User: Which surface of this HMA domain-containing protein does the nanobody cover?

Target: METKELKFKTNINCSGCVSKVKPFLDKLEGLEAWEVDTENPDKVLSVKISQATDEEIIDTIEEVGFEAELIKE

Starting nanobody: QVQLVESGGGLVQAGGSLRLSCAASGLISSIAIVAWFRRAPGKEREFVAAIEWGGDSTYYADSVKGRFTISRDHAKNTVSLQMNSLRPEDTAVYYCAATTFYYKTDYFTEGQFSYWGQGTRVTVSA

Backbone model:
Amino acid sequence: METKELKFKTNINCSGCVSKVKPFLDKLEGLEAWEVDTENPDKVLSVKISQATDEEIIDTIEEVGFEAELIKE
Amino acid sequence: QVQLVESGGGLVQAGGSLRLSCAASGLISSIAIVAWFRRAPGKEREFVAAIEWGGDSTYYADSVKGRFTISRDHAKNTVSLQMNSLRPEDTAVYYCAATTFYYKTDYFTEGQFSYWGQGTRVTVSA
Repeated sequence: METKELKFKTNINCSGCVSKVKPFLDKLEGLEAWEVDTENPDKVLSVKISQATDEEIIDTIEEVGFEAELIKE
Repeated sequence: QVQLVESGGGLVQAGGSLRLSCAASGLISSIAIVAWFRRAPGKEREFVAAIEWGGDSTYYADSVKGRFTISRDHAKNTVSLQMNSLRPEDTAVYYCAATTFYYKTDYFTEGQFSYWGQGTRVTVSA
């Protein structure tokens, strides 16, 4: 399987917040794996994707009520 | 850092039962999945069972389905592996492992896990 990794700055700041995004991310086609580092000041969401795009990830996070911004570099 | 410490290994006769425990400490708020792997003498480490830390999803290798049950105790930050109907081929060192990634798969490999315990030995005699 060919996948790539992306990272996003978010405001997902607690375990309850992670639980809210999980169902939405679980049903997102082409998202293979994800984590949120809530200990990081930027609350970094890291994803491993096969077919999904950064825009789909951002839209999904915003649908739940949080914010996400792609980290380039 | 996440630290994992296994316990509960020992010698048991075939057909018997044994319960393994894995205690997690450190930055445990980041854990997504905890799994058990095992290594038989002369073999590579293989997946046994996994459980999502924040959910109730569980996963089992075909060789242990129906005999092993993975569960967790929120109050004690532990994951347990109940092993019933044990067979000599279940003899191995059992390792607890953790990852901070949620995976959408029913197949787990050791490369997906960043944190590992030192293992607990289970011997099943005929």

Reply: It covers an exposed strand, target E32 to V36, and the neighboring helix bearing K22 and D26. The binder's CDR3 runs along the strand, with Y102 and K104 making backbone-to-backbone hydrogen bonds to target W34 and E32. In CDR2, binder E52 forms a salt bridge with target K22. Numbering is sequential along each chain and follows no antibody scheme. All structures and outcomes here are predictions, with no measured affinities behind them.

User: What does binder K104R do in the first round?

Reply: Predicted affinity is about the same, so the start remains the running best. Lysine hydrogen-bonds to the backbone of target D26, L28 and L31. Arginine keeps the first two bonds and rests against E32 instead of D26 and L31. Either positive side chain seems to suit the backbone carbonyls at this helix end.

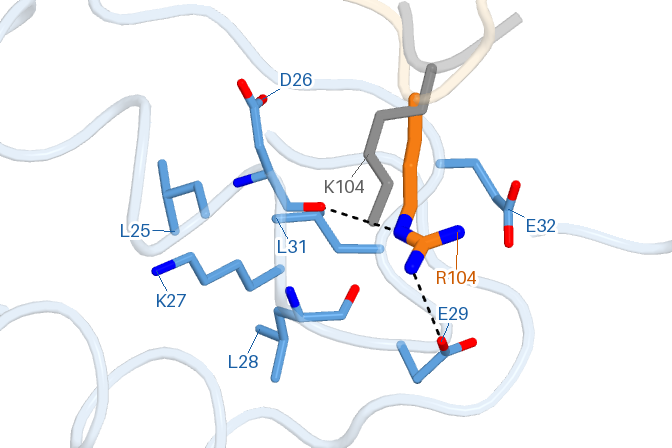
Binder K104R near target D26, L28 and L31, with the old side chain gray, the new one orange and target residues blue. In every panel, a dashed line is a polar contact in that particular model; the text follows the consensus of the predictions, so the two can differ.

User: What about F101Y with K104N?

Reply: The pair is computed to be roughly neutral and is not kept. Binder Y101 retains phenylalanine's packing and adds a hydrogen bond to target E5. The shorter N104 bonds to the backbone of target L25 and L31, suggesting that a neutral donor can also serve here.

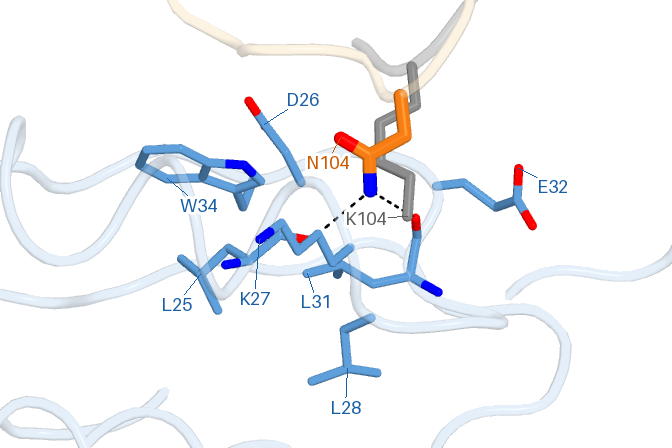
Binder K104N beside target L25, D26 and L31.

User: And F101W with K104R?

Reply: Predicted affinity rises, making this the running best. Like phenylalanine, binder W101 lies across target A33, W34, E35, S46 and K48, but it also reaches V47 and hydrogen-bonds to E35. R104 repeats its earlier contacts. Since K104R alone makes little difference, the gain probably comes from tryptophan's broader ring and its NH donor.

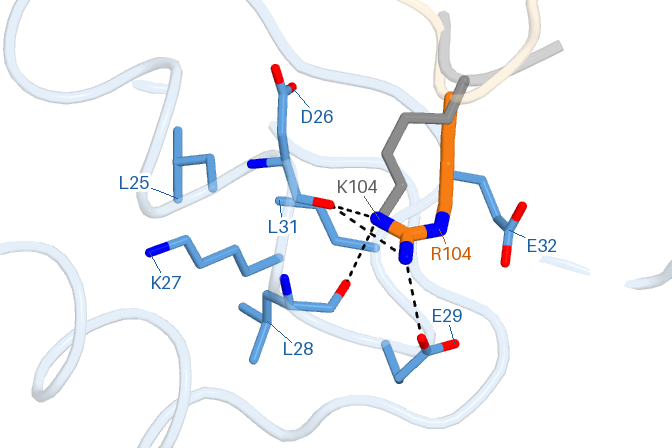
Binder K104R beside target D26, L28 and E32.

User: With both carried forward, how does S29Q in CDR1 fare?

Reply: Predicted affinity holds about level, and serine stays. Binder S29 hydrogen-bonds to target E39, whereas the longer glutamine only grazes it. That bond apparently contributes little, as is common where water competes for exposed polar groups.

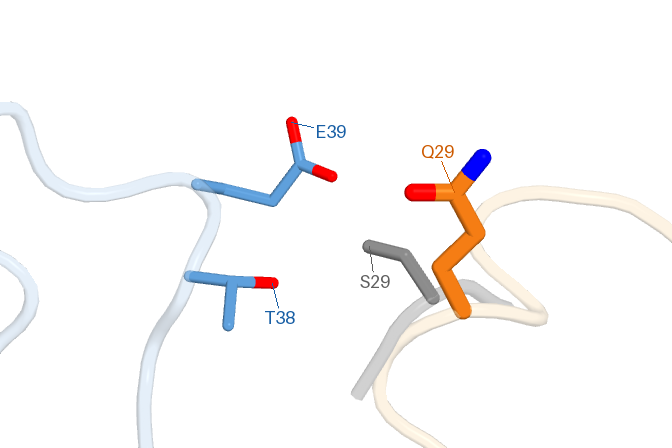
Binder S29Q beside target T38 and E39.

User: What happens with W101Q, Y102H and Y103F together?

Reply: Predicted affinity falls sharply, and the running best stands. Beforehand, binder W101 covers the strand, Y102 touches target V18, K22 and W34, and Y103 rests on A33. The variant cannot be placed reliably, so its contacts are unknown. Lost aromatic surface is a plausible cause, but no single mutation can be blamed.

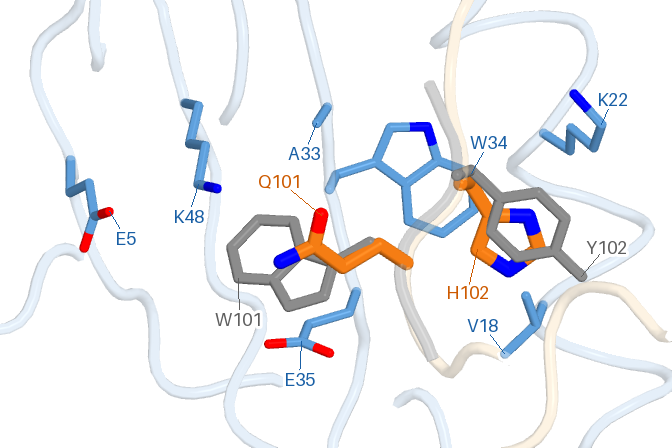
Binder W101Q and Y102H with target K22, A33, W34 and E35.

User: What does S30N do?

Reply: It is computed to be favorable and joins the running best. Binder S30 only brushes target V36, D37 and T38. Asparagine sits against D37 and hydrogen-bonds to D37 and T38, including the T38 backbone. Its longer reach and its amide, both donor and acceptor, likely suit this polar loop.

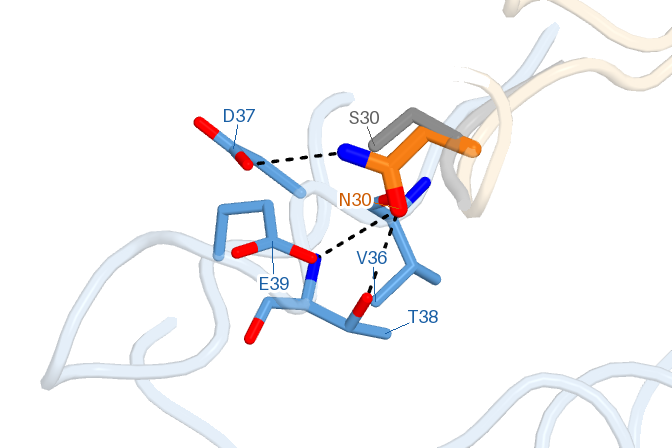
Binder S30N beside target V36, D37 and T38.

User: How about W101Y, Y102A and Y103K?

Reply: This round is computed to be strongly unfavorable and is discarded. No dependable binding arrangement emerges. The mutations shrink one binder ring and remove two that lie against target K22, A33 and W34, which may leave CDR3 too little packing surface.

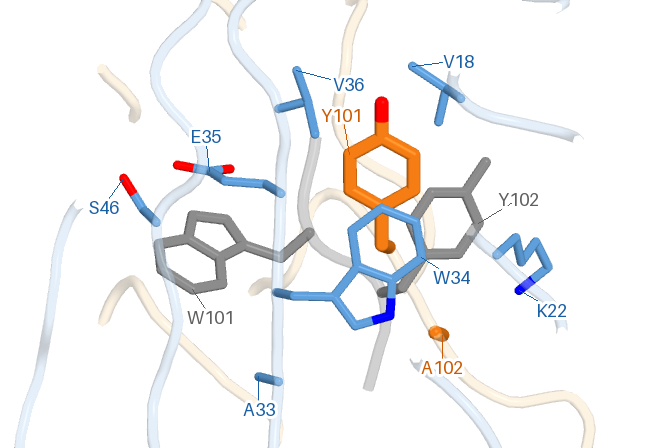
Binder W101Y and Y102A with target K22, A33, W34 and E35.

User: And S29N with N30H?

Reply: Predicted affinity falls, so neither is kept. Binder N29 loses serine's bond to target E39 and finds no stable partner. H30 leans on E39 but gives up the bonds to D37 and T38. Because S29Q also loses the E39 bond without a penalty, histidine is the likelier cause, though it is not isolated.

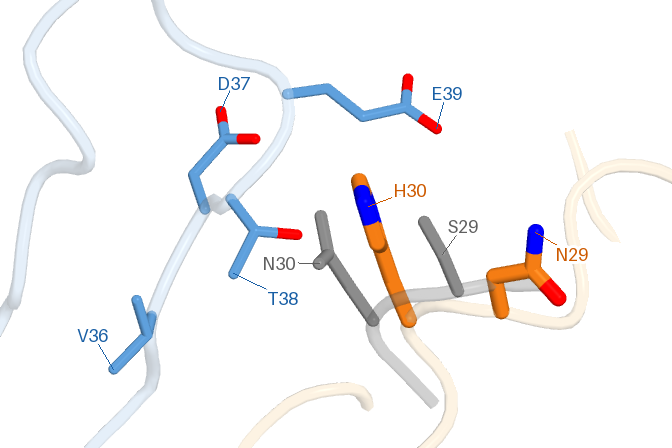
Binder N30H and S29N beside target D37, T38 and E39.

User: What comes of T100H, W101Y and Y102V?

Reply: There is a steep fall in predicted affinity, leaving the running best unchanged. Before mutation, binder T100 and W101 both hydrogen-bond to target E35, while Y102 lies against K22 and W34. The variant's placement is too uncertain to assign contacts. Crowding at 100 or reduced packing at 101 and 102 could contribute.

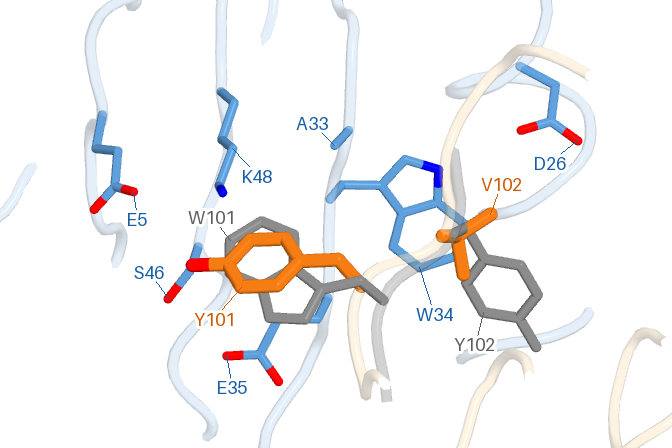
Binder W101Y and Y102V with target A33, W34, E35 and K48.

User: How do I28P, G54F and R104K fare?

Reply: Together they are computed to be favorable, and all three enter the running best. Binder 28 has no lasting target contact as either residue. G54 skims target S19 and K22, whereas F54 settles against S15. K104 keeps arginine's bonds to the D26 and L28 backbone, loses the one to L31, and rests on D26 instead of E32.

Elsewhere, binder E52 gains packing with target K22, and Y102 with V18, while N30 trades its D37 and T38 bonds for one to the V36 backbone. Better coverage of the helix may explain the gain, but the credit cannot be divided.

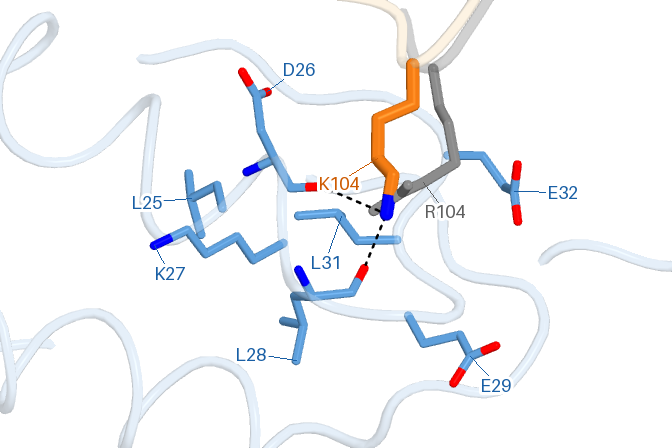
Binder R104K beside target D26, L28, L31 and E32.

User: What about W101K with Y102P?

Reply: Predicted affinity falls a long way, and both are dropped. The variant has no trustworthy bound structure, but chemistry suggests a reason. Proline lacks the backbone NH used in strand pairing, which could disturb binder 102's bond with target W34, and lysine cannot reproduce tryptophan's flat face.

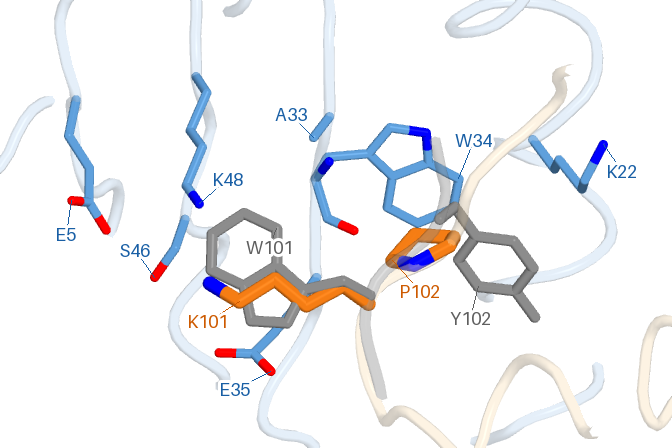
Binder W101K and Y102P, laid onto the earlier design's pose, with target K22, W34 and E35.

User: And Y102A alone?

Reply: The mutation is computed to be unfavorable, so tyrosine stays. Binder A102 keeps the backbone bond and packing with target W34 but no longer reaches V18 or K22. Binder E52 and F54 also lose packing on the helix, although W101 and K104 gain contacts. This suggests that the ring matters beyond strand pairing, by bridging strand and helix.

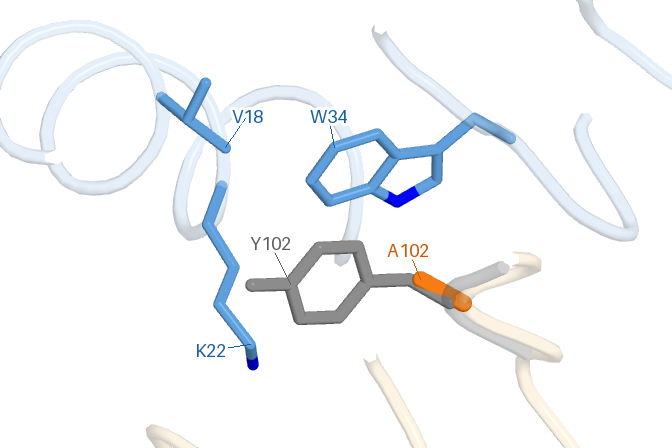
Binder Y102A beside target V18, K22 and W34.

User: What do E52S and K104V do?

Reply: Predicted affinity falls, and the running best stands. Binder S52 loses the salt bridge to target K22. V104 keeps its backbone bond with E32, but its side chain cannot donate bonds to D26 and L28. Binder Y102 also loses target V18. Binder D56 takes over the K22 salt bridge and F54 gains V18 and S19, apparently without compensating. Either mutation could be responsible.

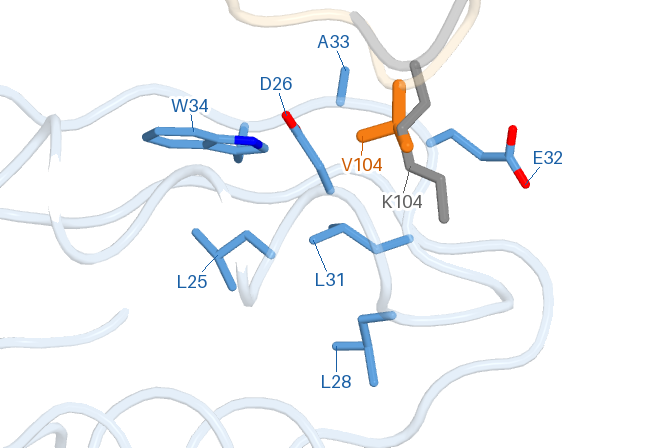
Binder K104V beside target D26, L28 and E32.

User: How about W101A with K104M?

Reply: The pair is computed to be highly unfavorable and is not kept. Of tryptophan's wide footprint, binder A101 retains only packing with target E35. M104 touches D26 and E32 and preserves the backbone pairing, but loses lysine's side-chain hydrogen bonds. Binder S29, E52 and Y102 shed contacts too. Weakening two CDR3 anchors at once may explain the size of the drop.

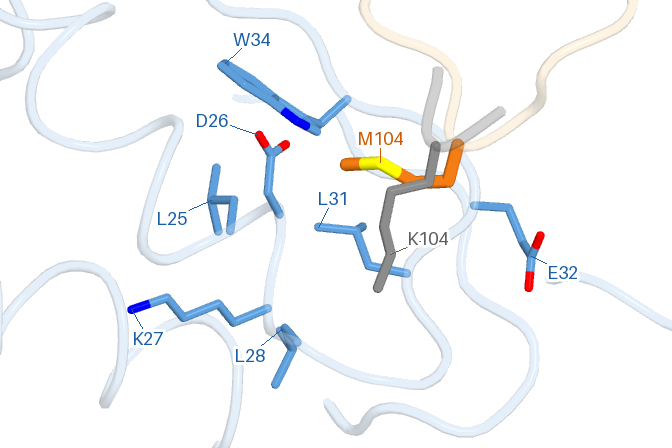
Binder K104M beside target D26, L28 and E32.

User: What happens with Y102R and Y103L?

Reply: Predicted affinity falls sharply, so both tyrosines remain. Binder R102 holds target W34 but loses V18 and K22, and L103 merely grazes E32 and A33, where tyrosine rests firmly on A33. Binder E52 and F54 lose helix packing as well. Arginine may be a poor neighbor for the positive K22, though its effect cannot be separated from leucine's.

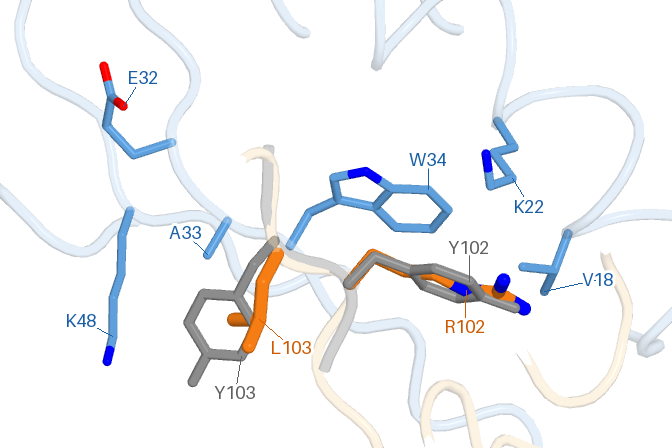
Binder Y102R and Y103L with target V18, K22, A33 and W34.

User: And S29R with Y102D?

Reply: This round is computed to be unfavorable, and neither mutation is carried forward. Binder R29 loses the hydrogen bond to target E39, only brushing it and S15. D102 keeps its W34 contacts and forms a salt bridge with K22, but loses V18 and sits near the negative D26. Repulsion and lost ring packing plausibly outweigh the new charge pair.

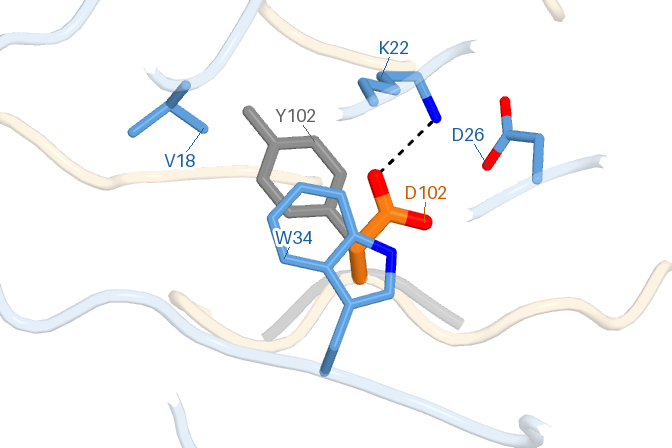
Binder Y102D beside target V18, K22, D26 and W34.

User: Which design is best overall?

Reply: The one carrying I28P, S30N, G54F and F101W, with position 104 back to lysine. Its predicted affinity is far above the start's, and its interface is modelled with confidence.

Final nanobody: QVQLVESGGGLVQAGGSLRLSCAASGLPSNIAIVAWFRRAPGKEREFVAAIEWFGDSTYYADSVKGRFTISRDHAKNTVSLQMNSLRPEDTAVYYCAATTWYYKTDYFTEGQFSYWGQGTRVTVSA

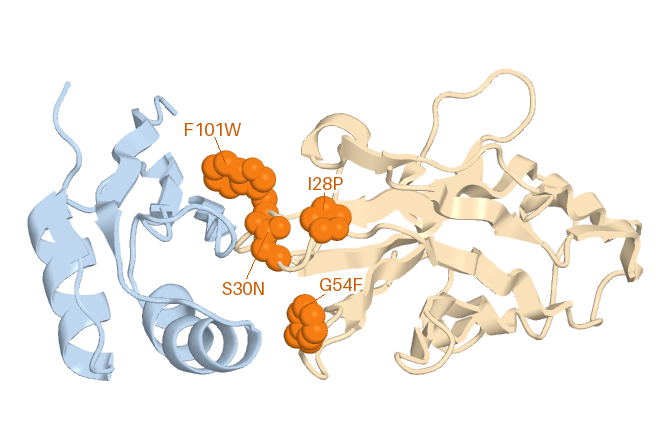
The whole final complex, with the target pale blue, the binder pale orange and side chains that differ from the start as orange spheres.

User: What does this target want from a binder?

Reply: The predictions favor an aromatic CDR3 paired with the target's exposed strand. That means tryptophan at binder 101 spanning target A33 to E35, S46 and K48, tyrosine at 102 bridging W34 to V18 and K22, and tyrosine at 103 over A33, though 103 is never changed alone. Binder T100 adds a bond to target E35. At binder 104, they favor a donor such as lysine or arginine for the backbone at the helix end.

Around that core, they favor asparagine at binder 30 beside the target's V36 to T38 stretch. An acidic residue at 52 facing target K22 and phenylalanine at 54 against the helix have support only from combined mutations.

The predictions argue against stripping the CDR3 rings, and against small or charged residues at 102, even when a salt bridge forms. Nonpolar side chains at 104 also look best avoided, although both examples come with a second mutation.